# Substitutions in a nanobody against a bacterial YCII-related protein

The target, a bacterial YCII-related domain-containing protein: MYVAVLYETVEDFLQRRAPLRAEHLALVEQWHQEGRLVWAGAFEPADGALLIFRVNAVSEVEDFIRNDPYVRHGLIPAYRVRKWNVVVGGAEAGP

The starting binder, a nanobody numbered sequentially along its chain: QVQLQESGGGLEQPGGSLRLSCATSGVTGIIVEMGWYRQAPGKQRELVATFAIGRPPEYADFVEGRFTISRDNAKNTVYLQMNGLRPEDTAVYYCHAVVLNRATTLYRHYWGQGTQVTVSS

The two are predicted to dock like this:
Amino acid sequence: MYVAVLYETVEDFLQRRAPLRAEHLALVEQWHQEGRLVWAGAFEPADGALLIFRVNAVSEVEDFIRNDPYVRHGLIPAYRVRKWNVVVGGAEAGP
Amino acid sequence: QVQLQESGGGLEQPGGSLRLSCATSGVTGIIVEMGWYRQAPGKQRELVATFAIGRPPEYADFVEGRFTISRDNAKNTVYLQMNGLRPEDTAVYYCHAVVLNRATTLYRHYWGQGTQVTVSS
């Protein structure tokens, strides 16, 4: 199943994430290589981010969020977790 | 309106103990996690301990077994027992809660006003 996660980020997110970015990207890359995370990126402006997961249960996404250093260090004051029904794209084909 | 009220901070000697309490009110969703963060002057806020539904308590590495988080579900209250206090534990300690609104699928983090813990050097 696909799950969309929308992070809301703190005001100085780009500055404050700098010491955490390596750990965050390591987690993102691990999940991507496992085929569980399809896309992840901040918006422009960086007042939020979108993460697209391909998982077997929503609880896997909740585990990712709990272990995300951005979340653990308080840079993500709120987030939304929604199952996403893909009509176009989503398989092996990229955007 | 979600409100978190900390108490129990203060001044202690190295090796001493403090017990922090946090009471919640105004919660209209589901509390899925509660815990404690701290912020020392000039540092980023950092996790100390957390308690999520269906999971064992988690602690930051610097806790080194000295602190214990506990929860009273009947009172919607979380505690932090702090033993073996060190000068580097000096910080403002914030109660933290994560509340899920199932109708909107929104998880929101809430913070208390903080309680000062000072350990003399």

The site spans a target helix carrying Glu62 and Arg66, the stretch from Val71 to Pro77, and a strand from Ala78 to Val81. The binder's CDR3 loop runs along that strand, while CDR1 and CDR2 face the helix. All structures and outcomes here are computational predictions, not measurements.

Each step alters the binder and is compared with the baseline, the best design so far.

## Step 1: Thr104 to Trp, Tyr107 to Phe

In CDR3, Thr104 makes a backbone hydrogen bond with target Arg80. Tyr107 hydrogen-bonds to target Glu62, pairs backbones with Tyr79, and rests against Tyr79 and Val81. Is this pair likely to hurt the interaction?

Result: Yes, it likely hurts. The variant cannot be placed reliably. Phe lacks Tyr's hydroxyl and Trp adds bulk, but neither can be singled out.

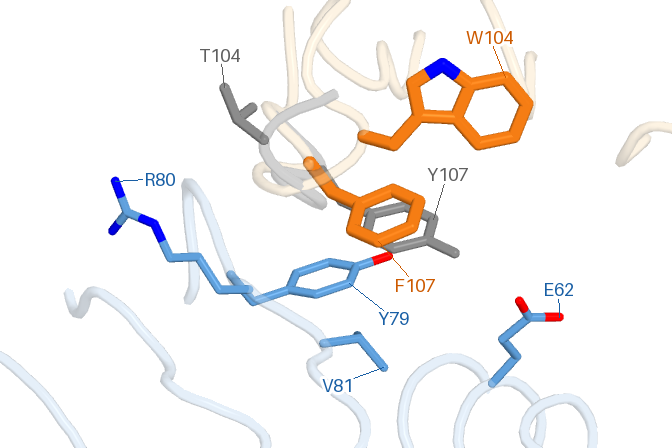
Tyr107 to Phe and Thr104 to Trp near target Glu62, Tyr79, Arg80 and Val81, with old side chains gray, new ones orange and target residues blue. These views use one predicted model apiece and draw its polar contacts as dashes; some don't hold up in repeat predictions, and the text doesn't count them.

## Step 2: Leu106 to Met, Arg108 to Met

These CDR3 residues lie against target Arg80 and Ala78, respectively. Is the variant expected to keep, gain or lose binding?

Result: It is likely to lose binding. No dependable pose emerges, so contacts cannot explain why.

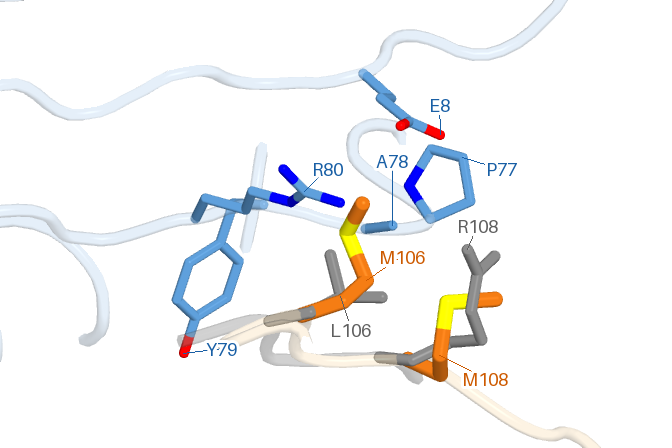
Leu106 to Met and Arg108 to Met near target Ala78 and Arg80.

## Step 3: Arg55 to Ser, Tyr107 to Pro

Arg55 in CDR2 forms a salt bridge with target Asp63 and leans on Arg66. Tyr107 pairs with the target strand. Do these substitutions weaken the interaction?

Result: Yes, the prediction is weaker, with an uncertain pose. Ser cannot form a salt bridge, and Pro lacks the backbone NH used in strand pairing. Either could matter.

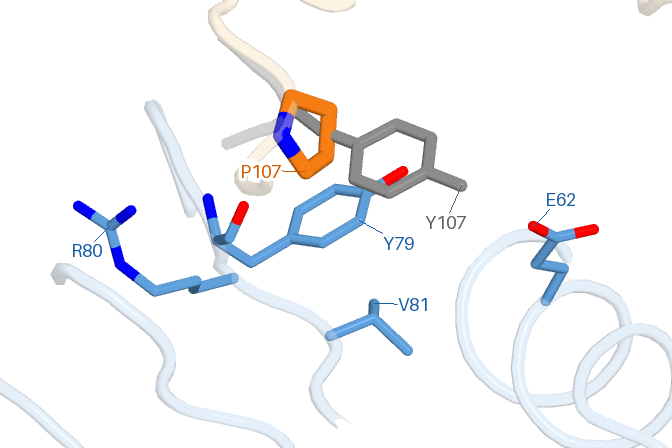
Tyr107 to Pro, overlaid on the earlier design's pose, near target Tyr79 and Val81.

## Step 4: Thr105 to Ile, Leu106 to Asp

Thr105 in CDR3 grazes target Tyr79 through Arg82, and Leu106 rests on Arg80. Is this change likely to hurt?

Result: Yes, it probably does, and the binder's placement is unresolved. Asp may remove useful nonpolar contact despite the positive Arg80 nearby.

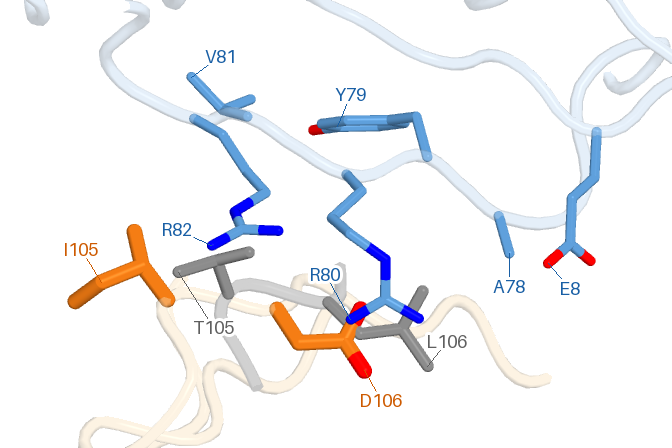
Leu106 to Asp and Thr105 to Ile, overlaid on the earlier design's pose, beside target Ala78 through Arg82.

## Step 5: Ala52 to Arg, His109 to Pro

Ala52 in CDR2 just reaches target Arg66. His109 in CDR3 lies against target Pro77 and pairs with its backbone. Should binding hold, rise or fall?

Result: Predicted binding rises greatly, and this becomes the baseline. Arg52 takes over the salt bridge to target Asp63 from Arg55, despite sitting near Arg66. Pro109 gives up the backbone bond but nestles against Pro77 and Tyr79. Framework Arg45 and Trp111 newly engage target His73 and Arg72, so the benefit may come from a broader fit.

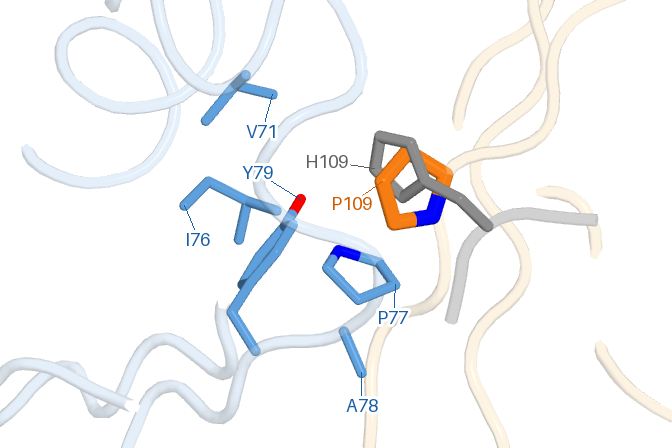
His109 to Pro near target Pro77 and Tyr79.

## Step 6: Leu106 to Arg, Pro109 to His

Leu106 covers target Ala78 and Arg80, while Pro109 meets Pro77 and Tyr79. Does this pair weaken the interaction?

Result: Yes, the modelled interaction is far weaker, with no trustworthy pose. Arg106 may be repelled by target Arg80, and His109 undoes part of the previous step, but neither can be singled out.

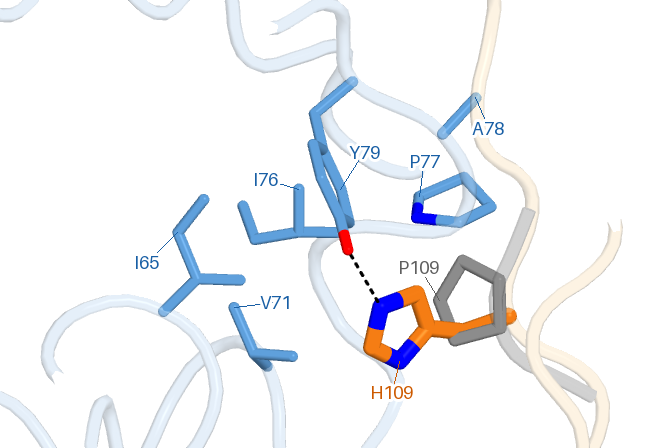
Pro109 to His near target Pro77 and Tyr79.

## Step 7: Glu33 to Asp, Pro109 to Asn

Glu33 in CDR1 now only brushes target Arg66, and Pro109 sits against Pro77 and Tyr79. Are these substitutions likely to hurt?

Result: No, they should help, and both enter the baseline. Asp33 remains marginal. Asn109 restores backbone pairing with target Pro77 and hydrogen-bonds to the backbone of Ile76, which may anchor CDR3. Framework Gln44 also settles against target Glu23.

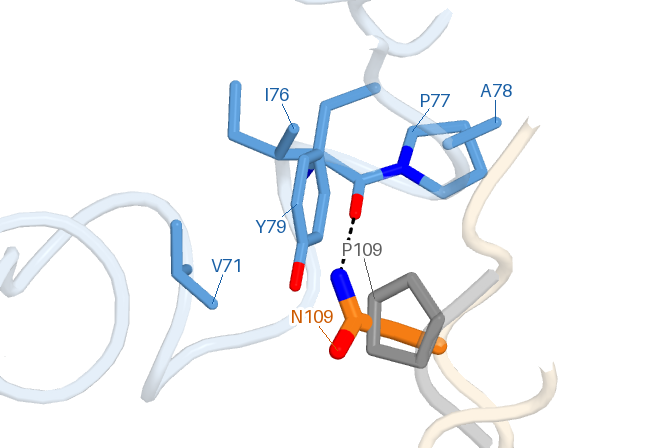
Pro109 to Asn near target Ile76 and Pro77.

## Step 8: Arg52 to Val, Thr105 to Ser

Arg52 bridges to target Asp63 and lies against Arg66, while Thr105 skims the strand. Is the variant expected to keep, gain or lose binding?

Result: It is likely to keep it, and the baseline stays. Both new residues make only faint contact, and binder Glu58 loses its salt bridge to Arg66. Removing Arg52's repulsion with Arg66 may offset the lost bridges, although Arg55 now approaches that charge.

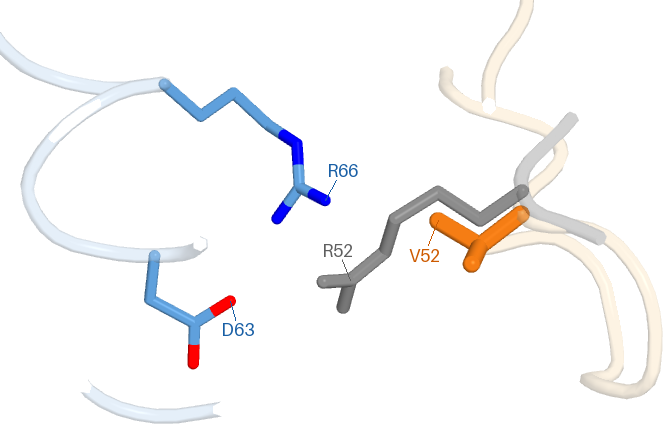
Arg52 to Val near target Asp63 and Arg66.

## Step 9: Leu106 to Arg, Tyr107 to Glu

Leu106 rests on target Ala78 and Arg80, and Tyr107 on Tyr79 and Val81. Does introducing these charges weaken the interaction?

Result: Yes, predicted binding drops sharply. Arg106 gains a salt bridge to target Glu8, and Glu107 an extra hydrogen bond to Tyr79. However, packing against Arg80 and Val81 disappears, as does Arg52's bridge to Asp63. The new polar contacts apparently cannot compensate.

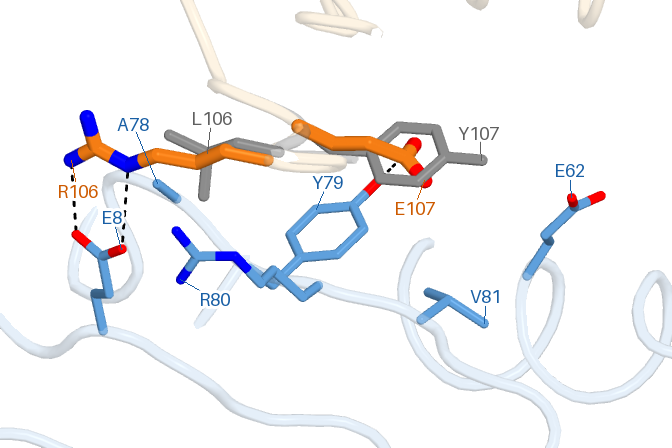
Tyr107 to Glu and Leu106 to Arg near target Glu8, Tyr79, Arg80 and Val81.

## Step 10: Val98 to Trp, Tyr107 to Phe

Val98 in CDR3 hardly reaches target Tyr79, whereas Tyr107 contacts both Tyr79 and Val81. Is this pair likely to hurt?

Result: No, the interaction probably stays about the same, and neither is retained. Trp98 spreads across target Pro77, Ala78 and Tyr79. Phe107 keeps the backbone pairing but loses Val81, and binder Gln44 shifts from target Glu23 and His73 to Arg16. Gains and losses may cancel.

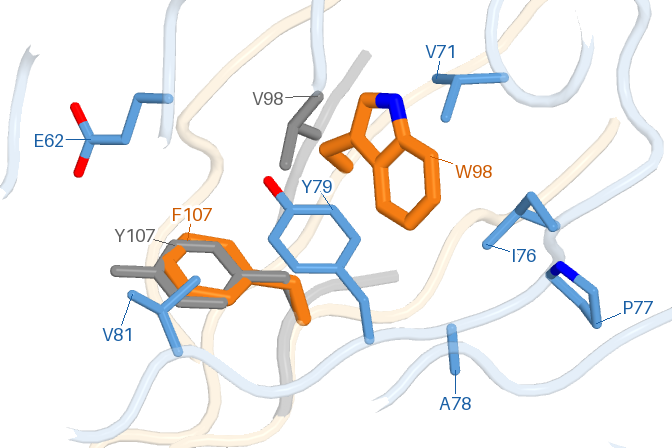
Tyr107 to Phe and Val98 to Trp beside target Pro77, Ala78, Tyr79 and Val81.

## Step 11: Tyr107 to Ile, Asn109 to Ile

Tyr107 lies against target Tyr79 and Val81, and Asn109 bonds to the backbones of Ile76 and Pro77. Should binding hold, rise or fall?

Result: It is expected to hold, leaving the baseline unchanged. Both isoleucines preserve backbone pairing and touch target Tyr79. The added nonpolar contact from position 109 may make up for losing Val81 and Ile76.

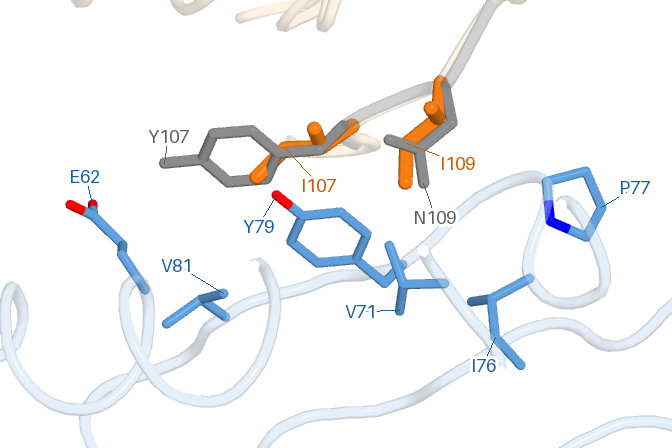
Tyr107 to Ile and Asn109 to Ile near target Ile76, Pro77, Tyr79 and Val81.

## Step 12: Arg52 to Ala, Leu106 to Arg

Arg52 contacts target Asp63 and Arg66, and Leu106 covers Ala78 and Arg80. Do these substitutions weaken the interaction?

Result: Yes, they are predicted to weaken it. Ala52 has no lasting partner. Arg106 keeps the packing and bridges to target Glu8, but its charge sits beside Arg80, where repulsion may cancel that benefit.

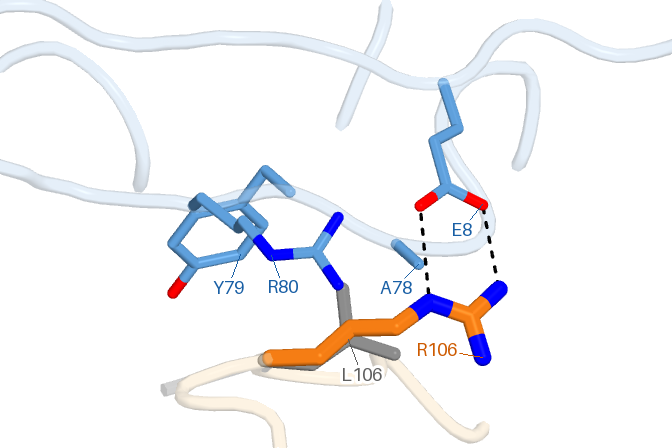
Leu106 to Arg near target Glu8, Ala78 and Arg80.

## Step 13: Glu58 to Ile, Thr104 to His

Glu58 in CDR2 forms a salt bridge with target Arg66, and Thr104 makes a backbone hydrogen bond with Arg80. Is this pair likely to hurt?

Result: No, it should actually help, and it becomes the baseline. Ile58 lies along Arg66, whose long side chain offers nonpolar surface. His104 makes no persistent contact, but Thr105 takes over the Arg80 bond. Binder Arg55 gains a bridge to target Glu62 as Arg52 loses Asp63. The improvement may reflect this whole rearrangement.

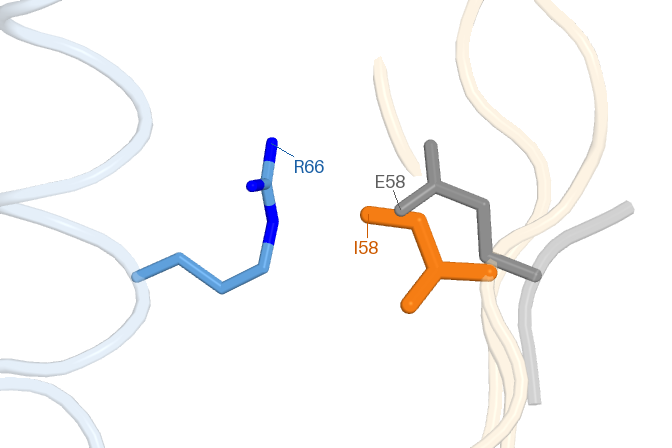
Glu58 to Ile beside target Arg66.

## Step 14: Asp33 to Glu, Tyr107 to His

Asp33 now forms a salt bridge with target Arg66, and Tyr107 still spans Tyr79 and Val81. Is the variant expected to keep, gain or lose binding?

Result: It is likely to lose a great deal. Glu33 keeps the bridge. His107 retains Tyr79 but loses Val81, and the Arg80 bond moves back to position 104. The more polar ring may suit this patch poorly, though the contacts hardly explain so large a loss.

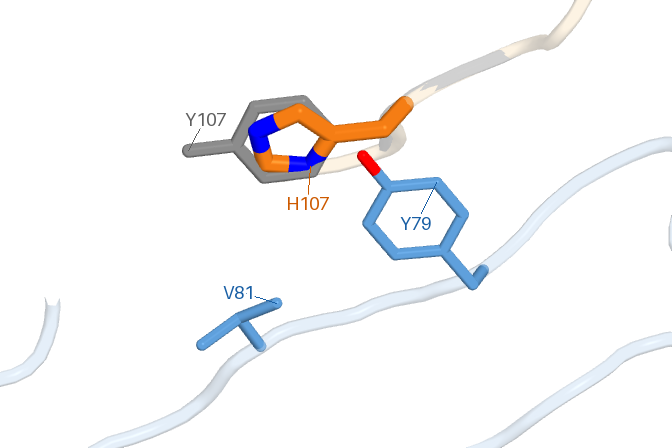
Tyr107 to His near target Tyr79 and Val81.

## Step 15: Leu106 to Thr, Tyr107 to Met

Together, Leu106 and Tyr107 cover target Ala78 through Val81. Does replacing them weaken the interaction?

Result: Yes, the computed interaction weakens. Thr106 only skims the strand, Met107 keeps Tyr79 but misses Val81, and Thr105 loses its Arg80 bond. Reduced coverage of the strand is a plausible reason.

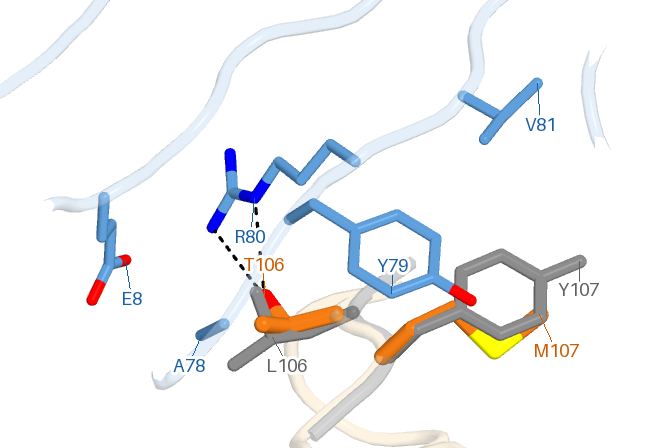
Tyr107 to Met and Leu106 to Thr beside target Ala78 through Val81.

## Step 16: Val98 to Arg, Asn109 to Arg

Val98 grazes target Tyr79, and Asn109 bonds to Ile76 and Pro77. Are two arginines likely to hurt?

Result: Yes, they likely hurt badly, and no reliable pose is found. Two long, charged side chains may be hard to accommodate on this largely nonpolar patch.

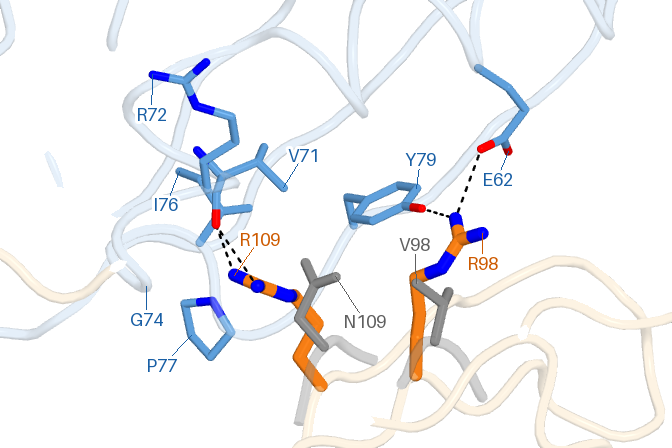
Asn109 to Arg and Val98 to Arg near target Ile76, Pro77 and Tyr79.

## Step 17: Ile58 to Lys, Tyr107 to Trp

Ile58 leans on target Arg66, and Tyr107 on Tyr79 and Val81. Should binding hold, rise or fall?

Result: It is expected to fall. Trp107 keeps the old contacts and adds target Arg80, but Lys58 replaces packing with a positive charge beside Arg66. That repulsion is the likelier cause.

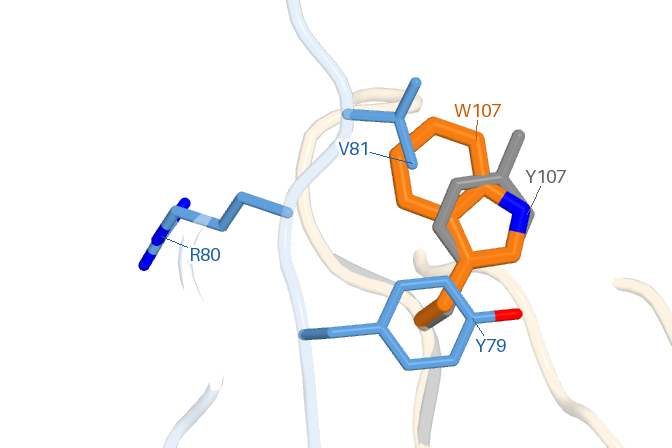
Tyr107 to Trp near target Tyr79, Arg80 and Val81.

## Step 18: Arg52 to Leu, Val98 to Ile

Arg52 now sits near the like-charged target Arg66 without a salt bridge, and Val98 brushes Tyr79. Does this pair weaken the interaction?

Result: Yes, the prediction is much weaker. Both new residues make only slight contact, and the Arg80 bond shifts from Thr105 to His104. These changes do not explain the drop.

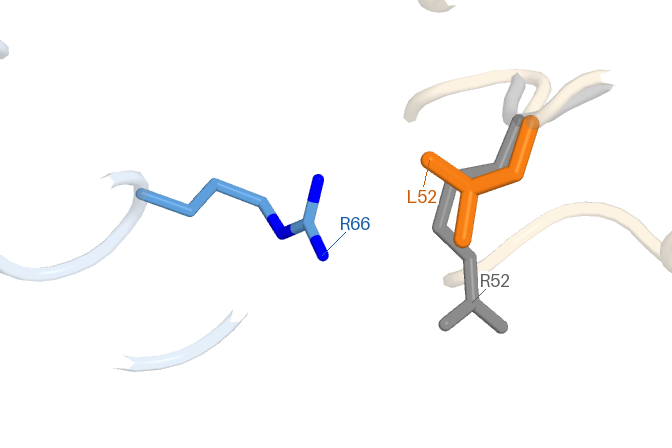
Arg52 to Leu beside target Arg66.

## Step 19: Arg55 to Asn, Tyr107 to Ile

Arg55 bridges to target Glu62, and Tyr107 rests against Tyr79 and Val81. Is this change likely to hurt?

Result: Yes, it probably hurts greatly. Asn55 has no stable partner, Ile107 loses Val81, and binder Asp33 loses its bridge to Arg66. Since Ile107 was tolerated alongside Ile109 in step 11, the two lost salt bridges are the stronger suspects.

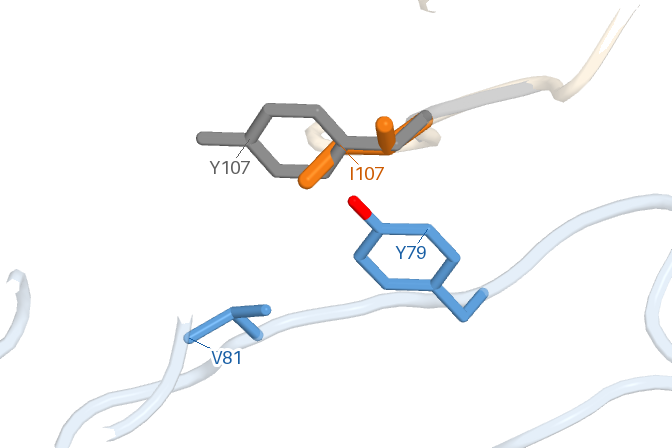
Tyr107 to Ile near target Tyr79 and Val81.

## The final design

The best design comes from step 13: QVQLQESGGGLEQPGGSLRLSCATSGVTGIIVDMGWYRQAPGKQRELVATFRIGRPPIYADFVEGRFTISRDNAKNTVYLQMNGLRPEDTAVYYCHAVVLNRAHTLYRNYWGQGTQVTVSS

It carries Glu33 to Asp, Ala52 to Arg, Glu58 to Ile, Thr104 to His and His109 to Asn. Its interface is modelled with confidence, and its predicted binding is far better than the starting design's.

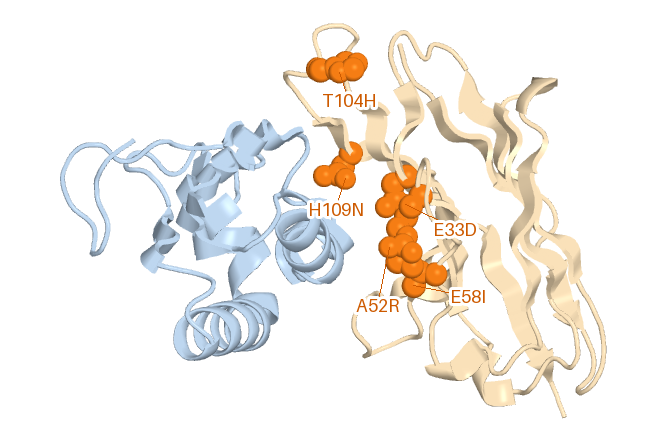
The final complex, with the target pale blue, the binder pale orange and side chains that differ from the start as orange spheres.

## What this target wants from a binder

The predictions favor a CDR3 paired with the target strand, with backbone bonds from binder positions 105, 107 and 109 to target Arg80, Tyr79 and Pro77. They favor Leu106 over target Ala78 and Arg80, Tyr107 across Tyr79 and Val81, and Asn109 reaching Ile76. Phe or Ile at 107 is tolerated only in some combinations.

At the helix, they favor an acidic residue at binder position 33 and nonpolar Ile58 against target Arg66, with Arg55 opposite Glu62. Arg52 is retained, but its role is unclear. Framework Tyr37, Gln44, Arg45 and Trp111 extend the interface around target Glu23 and Arg72 through Gly74.

Predicted binding suffers in variants with charged residues at 106, Pro, Glu or His at 107, arginines at 98 and 109, Lys at 58, or no Arg55. Because substitutions came in pairs, each single-position preference remains an inference.